A nanobody against a Brevundimonas surface-adhesin E family protein

An arginine on a target helix marked this site, meeting both an aspartate and a phenylalanine from the starting nanobody's CDR3. The site also took in neighbouring strands, a second helix and a C-terminal loop.

The target was a surface-adhesin E family protein from Brevundimonas: MHNLLVAILFGSFTSATLQTEPATPPPERLDDAGVSDWLDTYIEMEGWAVIAADGVAVALGSPDGVIVRADGDLQAQIRHEYYRPTTIGPFQTSSNLQTRVIDCEERRHRVISMTLFEGHNLHGQLASQNNDSASWTTPSEGSVAYRVMNRVCRAPSEGESLPLAR

The starting nanobody was: QVQLQESGGGLVQAGGSLRLSCAASGYLFFIYDFGWYRQAPGKEREFVAAITRRGKTNYADSVKGRFTISRDNAKNTVYLQMNSLKPEDTAVYYCAATDGFSPGYVYWGQGTQVTVSS

Predicted structure:
Amino acid sequence: MHNLLVAILFGSFTSATLQTEPATPPPERLDDAGVSDWLDTYIEMEGWAVIAADGVAVALGSPDGVIVRADGDLQAQIRHEYYRPTTIGPFQTSSNLQTRVIDCEERRHRVISMTLFEGHNLHGQLASQNNDSASWTTPSEGSVAYRVMNRVCRAPSEGESLPLAR
Amino acid sequence: QVQLQESGGGLVQAGGSLRLSCAASGYLFFIYDFGWYRQAPGKEREFVAAITRRGKTNYADSVKGRFTISRDNAKNTVYLQMNSLKPEDTAVYYCAATDGFSPGYVYWGQGTQVTVSS
């Protein structure tokens, strides 16, 4: 498309090439089926599982990335994939990676590392901050952050595993 | 967290059919894998069928070809179609769910009785 626009520069103009269209379209619908289809089509999920979602993003957790800290707090890797590019400070970002420390007893968390990416799937790093001394916050009930905390704080179970399809 | 409620159990003659439903309520139905288990009196709970969030299925050998598991993501419901029922299929049938973030944690329904008479 933009190559046709470039080829026309020698004598006349035709329809513009839409070079600014997103590489990844948003979900066609924001219901469960639409978000699920979008994840299956565009999002690299190996090593990640969905832990929360809302009308703007999916939050993914790494089950293998949960660490029990010496003080008993949990440390987890949380990844957000935005349906549309989202403005954070001076950046347009489609995904981020956070390291969170979660105090399950007091029901509070802090973000000790955050990296913003221009594209989905953690591609195109824009900015990164580390703050090991980040302040605690208490997520509002019903928020994505609250649901993430609840999922991370859930104790492992000895219940029977489902035999998944071969 | 998800809550599961089975329905559709009852009394049926051998050779008959029955369809069980598992209504899932809660957040993000599409992230769960589902299954059916059954338990006859005095016996251990046994696997019957499973379906992944992407629709891939697995069956116990004793029900393969007779039972079909399916899911309807629009209705947040999982089904077990049971055909060619035998007295040996008599049990309480439980719906179960797990997710990929905590796969060792299984959510259980309360169960529905299926009785197959000769």

None of these binders was made or assayed, so all structures and binding effects are predictions. Numbering is sequential along each chain, with no antibody scheme. Residues are the binder's unless labelled as the target's, and the baseline is the best design at each point.

1. Owing to T98A, G104R and Y105L in CDR3, the modelled complex strengthened, and this variant became the baseline. A98 still lay against target L162, R104 grazed the target loop around G159, and L105 kept target R154 while releasing target S157. The contacts did not explain the gain, and no change could be credited alone.

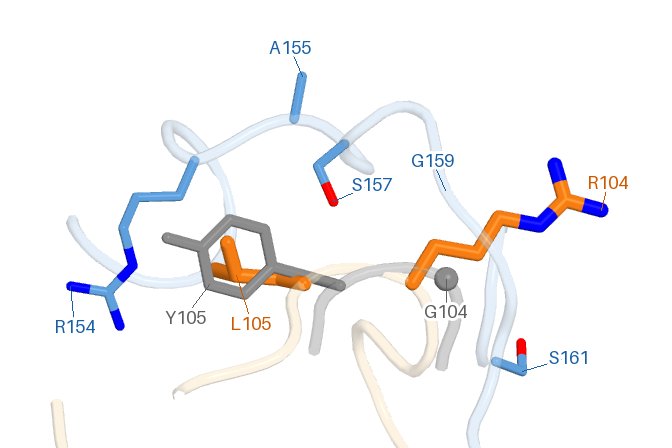
G104R and Y105L, with old side chains gray, new ones orange, and target R154, A155, S157, G159 and S161 blue. The close-ups each come from a single predicted structure, whose polar contacts are dashed; the text goes by what most predictions agree on, which may be fewer bonds.

2. Binding was examined for R54K in CDR2 with A97G and S102D in CDR3, and the prediction was a large loss. R54 had formed a salt bridge with target D40, while A97 and S102 had only brushed target L162 and R151, respectively. The variant could not be placed reliably on the target, leaving the cause open, and was dropped.

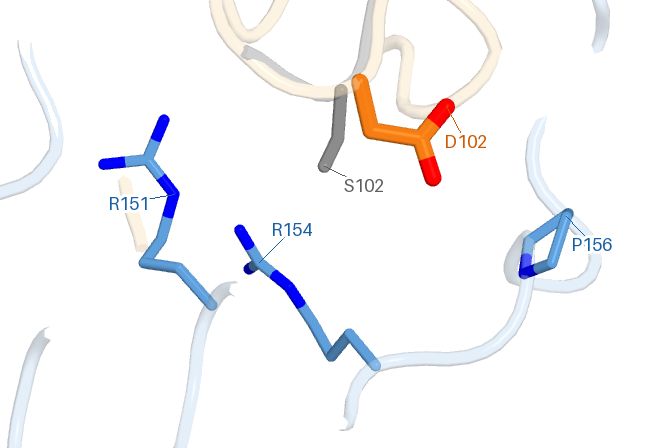
S102D with target R151, R154 and P156.

3. If P103R went ahead, the prediction ran, the baseline would be outperformed, so the change was kept. This CDR3 proline had skimmed target S161 and L162. Arginine formed a salt bridge with target D64 and a backbone hydrogen bond to target S161, while framework R45 paired with target E160. A positive charge probably suited this acidic neighbourhood.

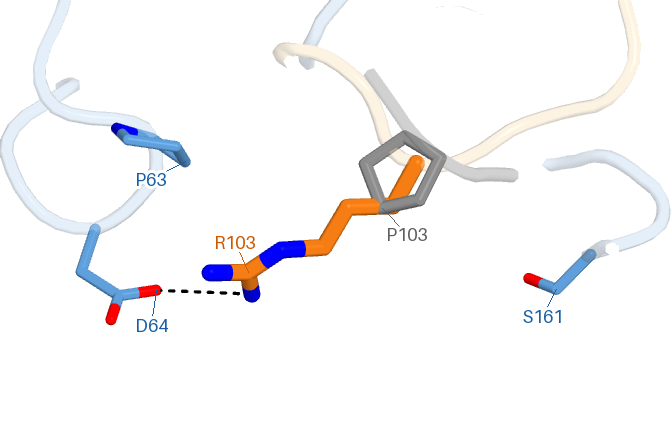
P103R with target P63, D64 and S161.

4. Engineered into the baseline, K56S in CDR2 and G100P in CDR3 tightened predicted binding, and both were retained. Position 56 had no lasting contact before or after. P100 settled against target A49, which glycine had only grazed. Proline may have stiffened the loop usefully, though its effect was not isolated.

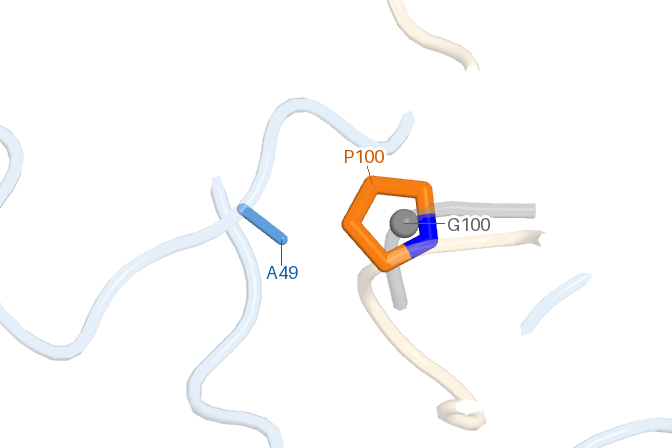
G100P with target A49.

5. With Y27F in CDR1 and N58L in CDR2, the modelled complex weakened, and the baseline stood. F27 lost the tyrosine's hydrogen bond to the target A53 backbone and its contact with target R147. L58 touched target P163 and L164 but gave up target A165 and a hydrogen bond to the target P163 backbone. Either change could have been responsible.

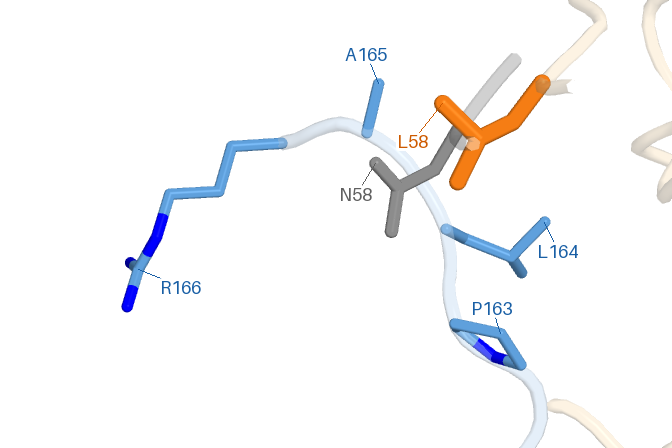
N58L with target P163, L164, A165 and R166.

6. For L28A, R54S and L105Y, one in each CDR, the binding prediction was rough parity, and none was kept. A28 withdrew from target A52 and A53, and S54 lost the salt bridge to target D40. Y105 preserved the leucine's backbone hydrogen bond with target E160. New contacts, including F30 with target V50, may have offset the losses.

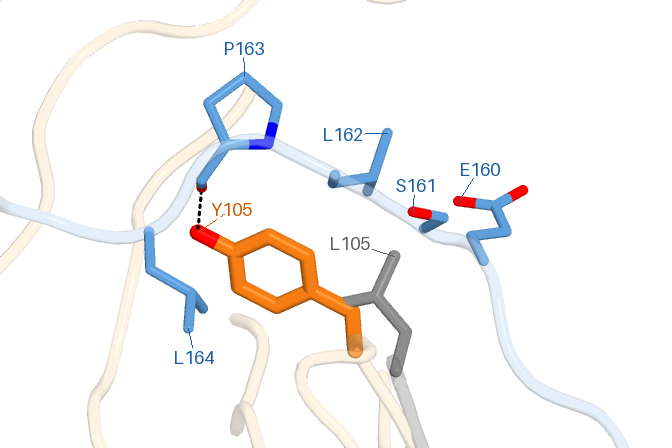
L105Y with target E160 through L164.

7. Were I31M adopted, the baseline was expected to be roughly matched, and it stayed unchanged. In CDR1, methionine kept the isoleucine's contact with target V50 and also reached target I51 and R151, while P100 left target A49. The longer reach brought no evident benefit.

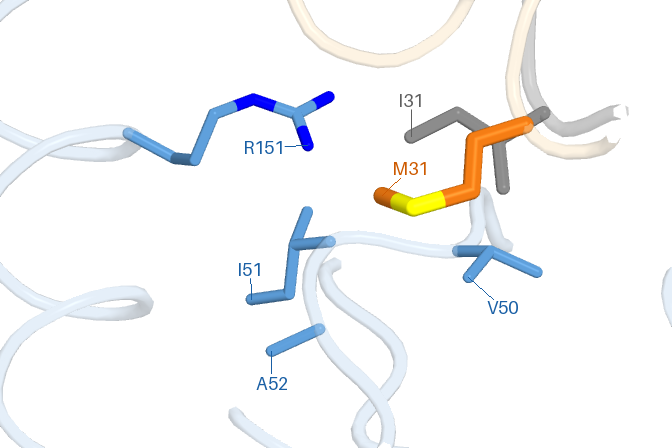
I31M with target V50, I51, A52 and R151.

8. Introduced into CDR2, A50S tightened predicted binding and joined the baseline. Serine rested against target L162 as alanine had, and added a hydrogen bond to the target P163 backbone. Framework F47 also gained contact with target L162. The hydroxyl seemed small enough to reach the backbone without crowding the loop.

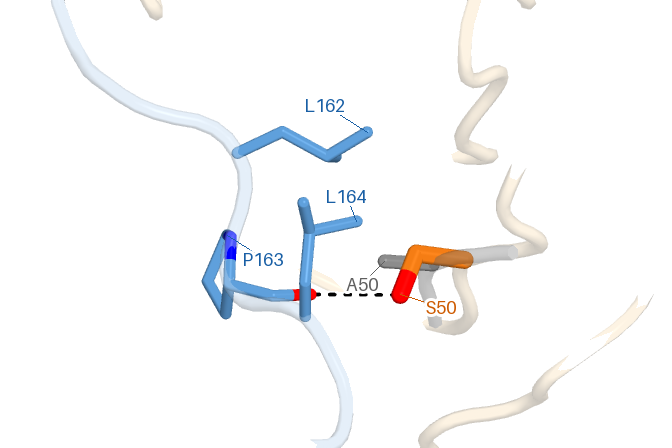
A50S with target L162, P163 and L164.

9. Owing to F101I in CDR3, the modelled complex weakened greatly, and the change was discarded. The ring had nestled among target I51, G61, S62, P63, V66, R151, V152 and A155. Isoleucine reached only the first two, and D99 lost its salt bridge to target R151. The smaller, branched side chain probably could not fill this pocket.

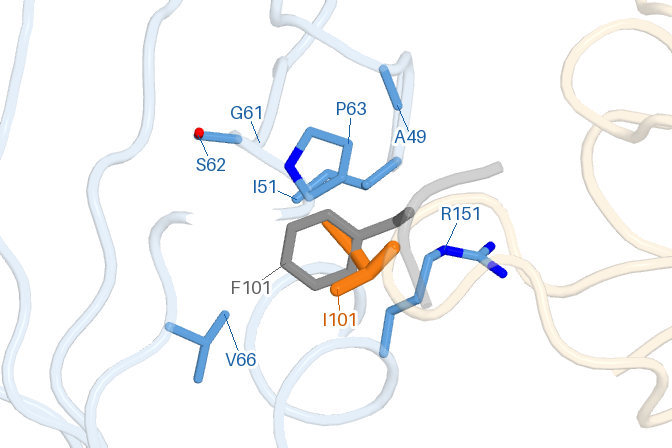
F101I with target I51, G61, S62, P63, V66 and R151.

10. Binding was examined for R53H in CDR2, and the result was a predicted loss, so arginine stayed. It had formed a salt bridge with target D40, whereas histidine found no stable partner. Being shorter and mostly uncharged, histidine was probably a poor match for that carboxylate.

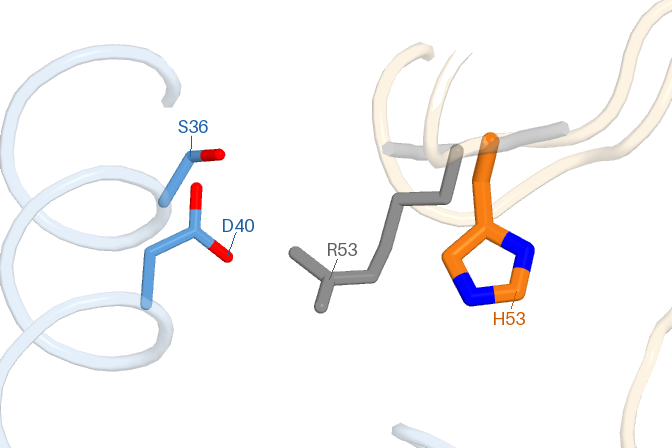
R53H with target S36 and D40.

11. If N58R and L105F went ahead, the baseline was expected to remain much the better binder, so neither was kept. R58 held only target A165, losing target L164 and the hydrogen bond to target P163. F105 held only target L162, losing target S161 and the backbone pairing with target E160. The hold on the C-terminal loop apparently slipped in two places.

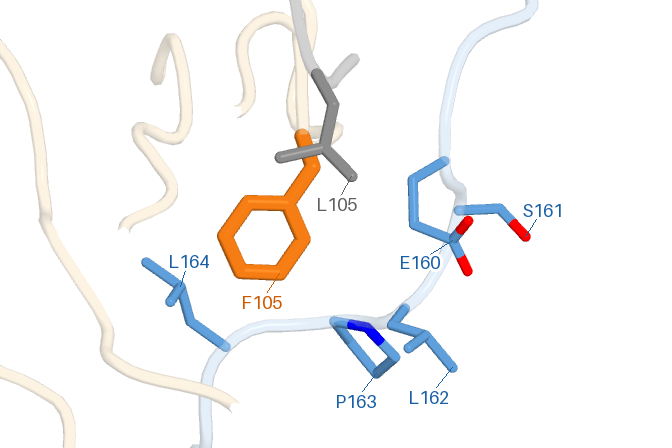
L105F with target E160 through L164.

12. Built into the baseline, the reversion R104G sharply loosened predicted binding and was dropped. Arginine had lain against target G159 and hydrogen-bonded to target S161, whereas glycine merely grazed target E160. The R45 salt bridge to target E160 also vanished, as did the F47 and S50 contacts with target L162, suggesting that R104 helped seat the whole loop.

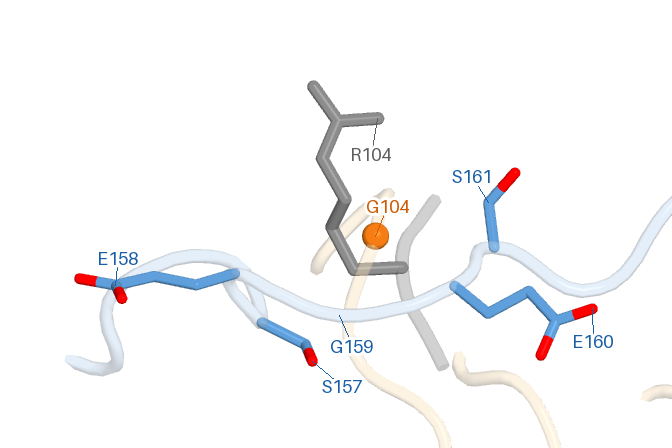
R104G with target S157 through S161.

13. With S50I, S56R and R104K, the modelled complex became far weaker, and the baseline stood. I50 lost the serine's contacts with target L162 and P163, and R56 found no partner where serine had brushed target A165. K104 touched target E158 and G159 but lacked the hydrogen bond to target S161. Positions 50 and 104 were both plausible causes.

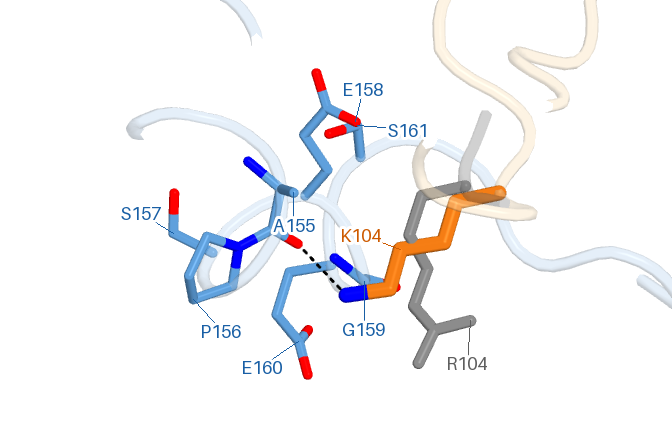
R104K with target A155 through S161.

14. For S50L alone, the result was a predicted loss of binding, and serine was retained. Leucine still met target L162 but could not replace the hydroxyl's bond to target P163, and D33 and T52 both lost target L164. Together with the alanine and isoleucine variants, this suggested a preference for a small polar side chain.

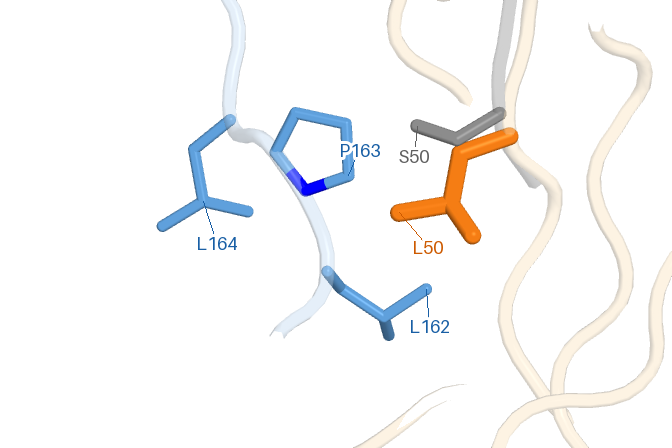
S50L with target L162, P163 and L164.

15. Were Y27L and I31G made in CDR1, the baseline was expected to be outperformed, and both were carried forward. L27 gave up target A52, A53 and R147, and G31 kept only a light touch on target V50. Elsewhere, Y32 gained contact with target R151, framework N73 hydrogen-bonded to target S36, and R104 to the target S157 backbone. A less bulky CDR1 may have let the binder settle differently.

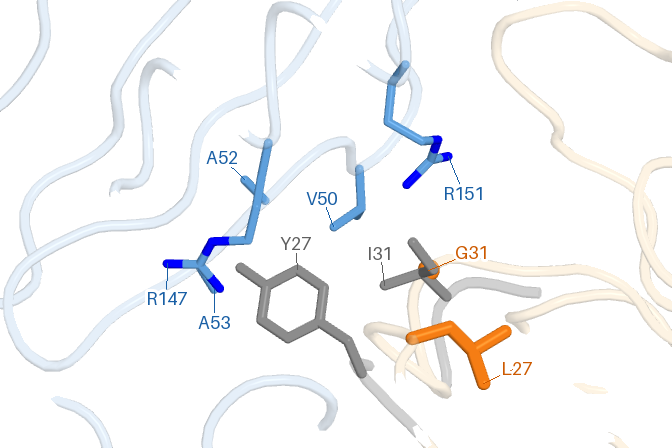
Y27L and I31G with target V50, A52, A53, R147 and R151.

16. Engineered into CDR1, L28F and D33F greatly loosened predicted binding, and neither was kept. F28 traded target A52 for target D32 and V50, while F33 touched target L164 as aspartate had. The new N73 and R104 hydrogen bonds disappeared, so one or both rings may have shifted the binder.

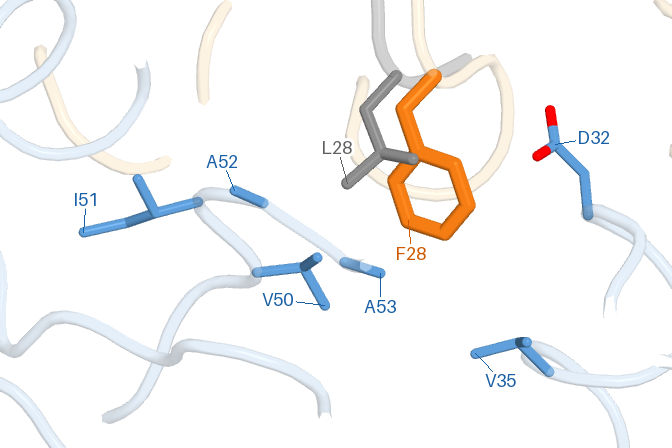
L28F with target D32, V35 and V50 through A53.

17. Owing to L28G, S102L and R103P, the modelled complex weakened severely, and the variant was discarded. L28 had covered target A52 and A53, S102 had met target A155, and R103 had engaged target P63, D64 and S161. No dependable binding geometry emerged. Undoing P103R probably contributed, though the other changes could have too.

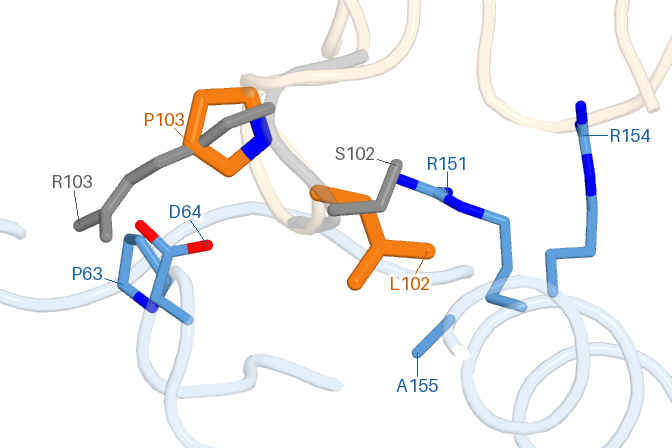
R103P and S102L with target P63, D64, R151, R154 and A155.

18. Binding was examined for N58W, and the prediction was near parity, so asparagine remained. Tryptophan lost the hydrogen bond to target P163 but lay across target P163, L164 and A165, while S102 gained target P156. Broad packing apparently could stand in for that bond.

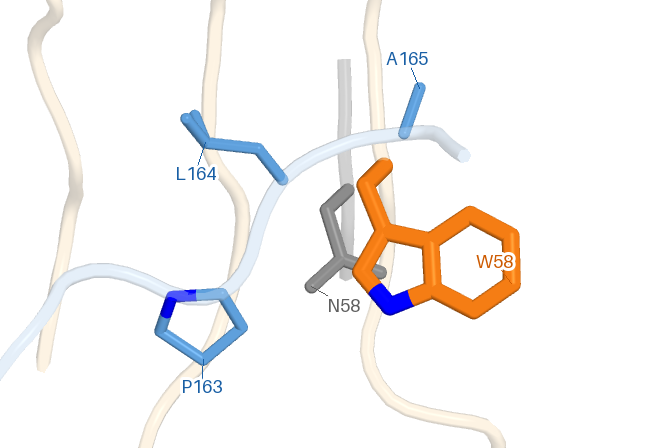
N58W with target P163, L164 and A165.

The best design was variant 15, predicted to bind far better than the start. It carried Y27L, I31G, A50S, K56S, T98A, G100P, P103R, G104R and Y105L.

Its sequence was: QVQLQESGGGLVQAGGSLRLSCAASGLLFFGYDFGWYRQAPGKEREFVASITRRGSTNYADSVKGRFTISRDNAKNTVYLQMNSLKPEDTAVYYCAAADPFSRRLVYWGQGTQVTVSS

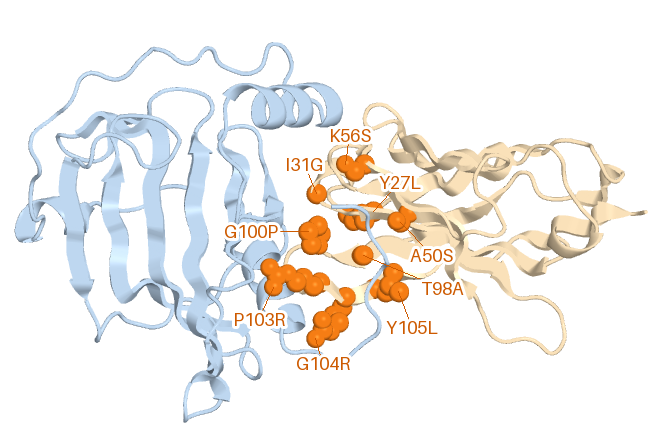
The whole final complex, with the target pale blue, the binder pale orange and side chains that differ from the start as orange spheres.

The predictions favored an aromatic ring at binder position 101, in the pocket lined by target I51, P63, V66 and R151. They also favored complementary charges: R103 for target D64, R53 for target D40 and, judging from contacts alone, D99 for target R151. Along the target's C-terminal loop they favored a small hydroxyl at 50, arginine at 104, asparagine or tryptophan at 58, and a residue at 105, such as leucine, that kept the backbone pairing with target E160. In CDR1, smaller residues at 27 and 31 were favored as a pair.

The predictions ran against isoleucine at 101, histidine at 53, glycine at 104 and bulky aliphatic residues at 50. Paired rings at 28 and 33 and replacements of S102 also fared poorly, though those changes were seen only in combination.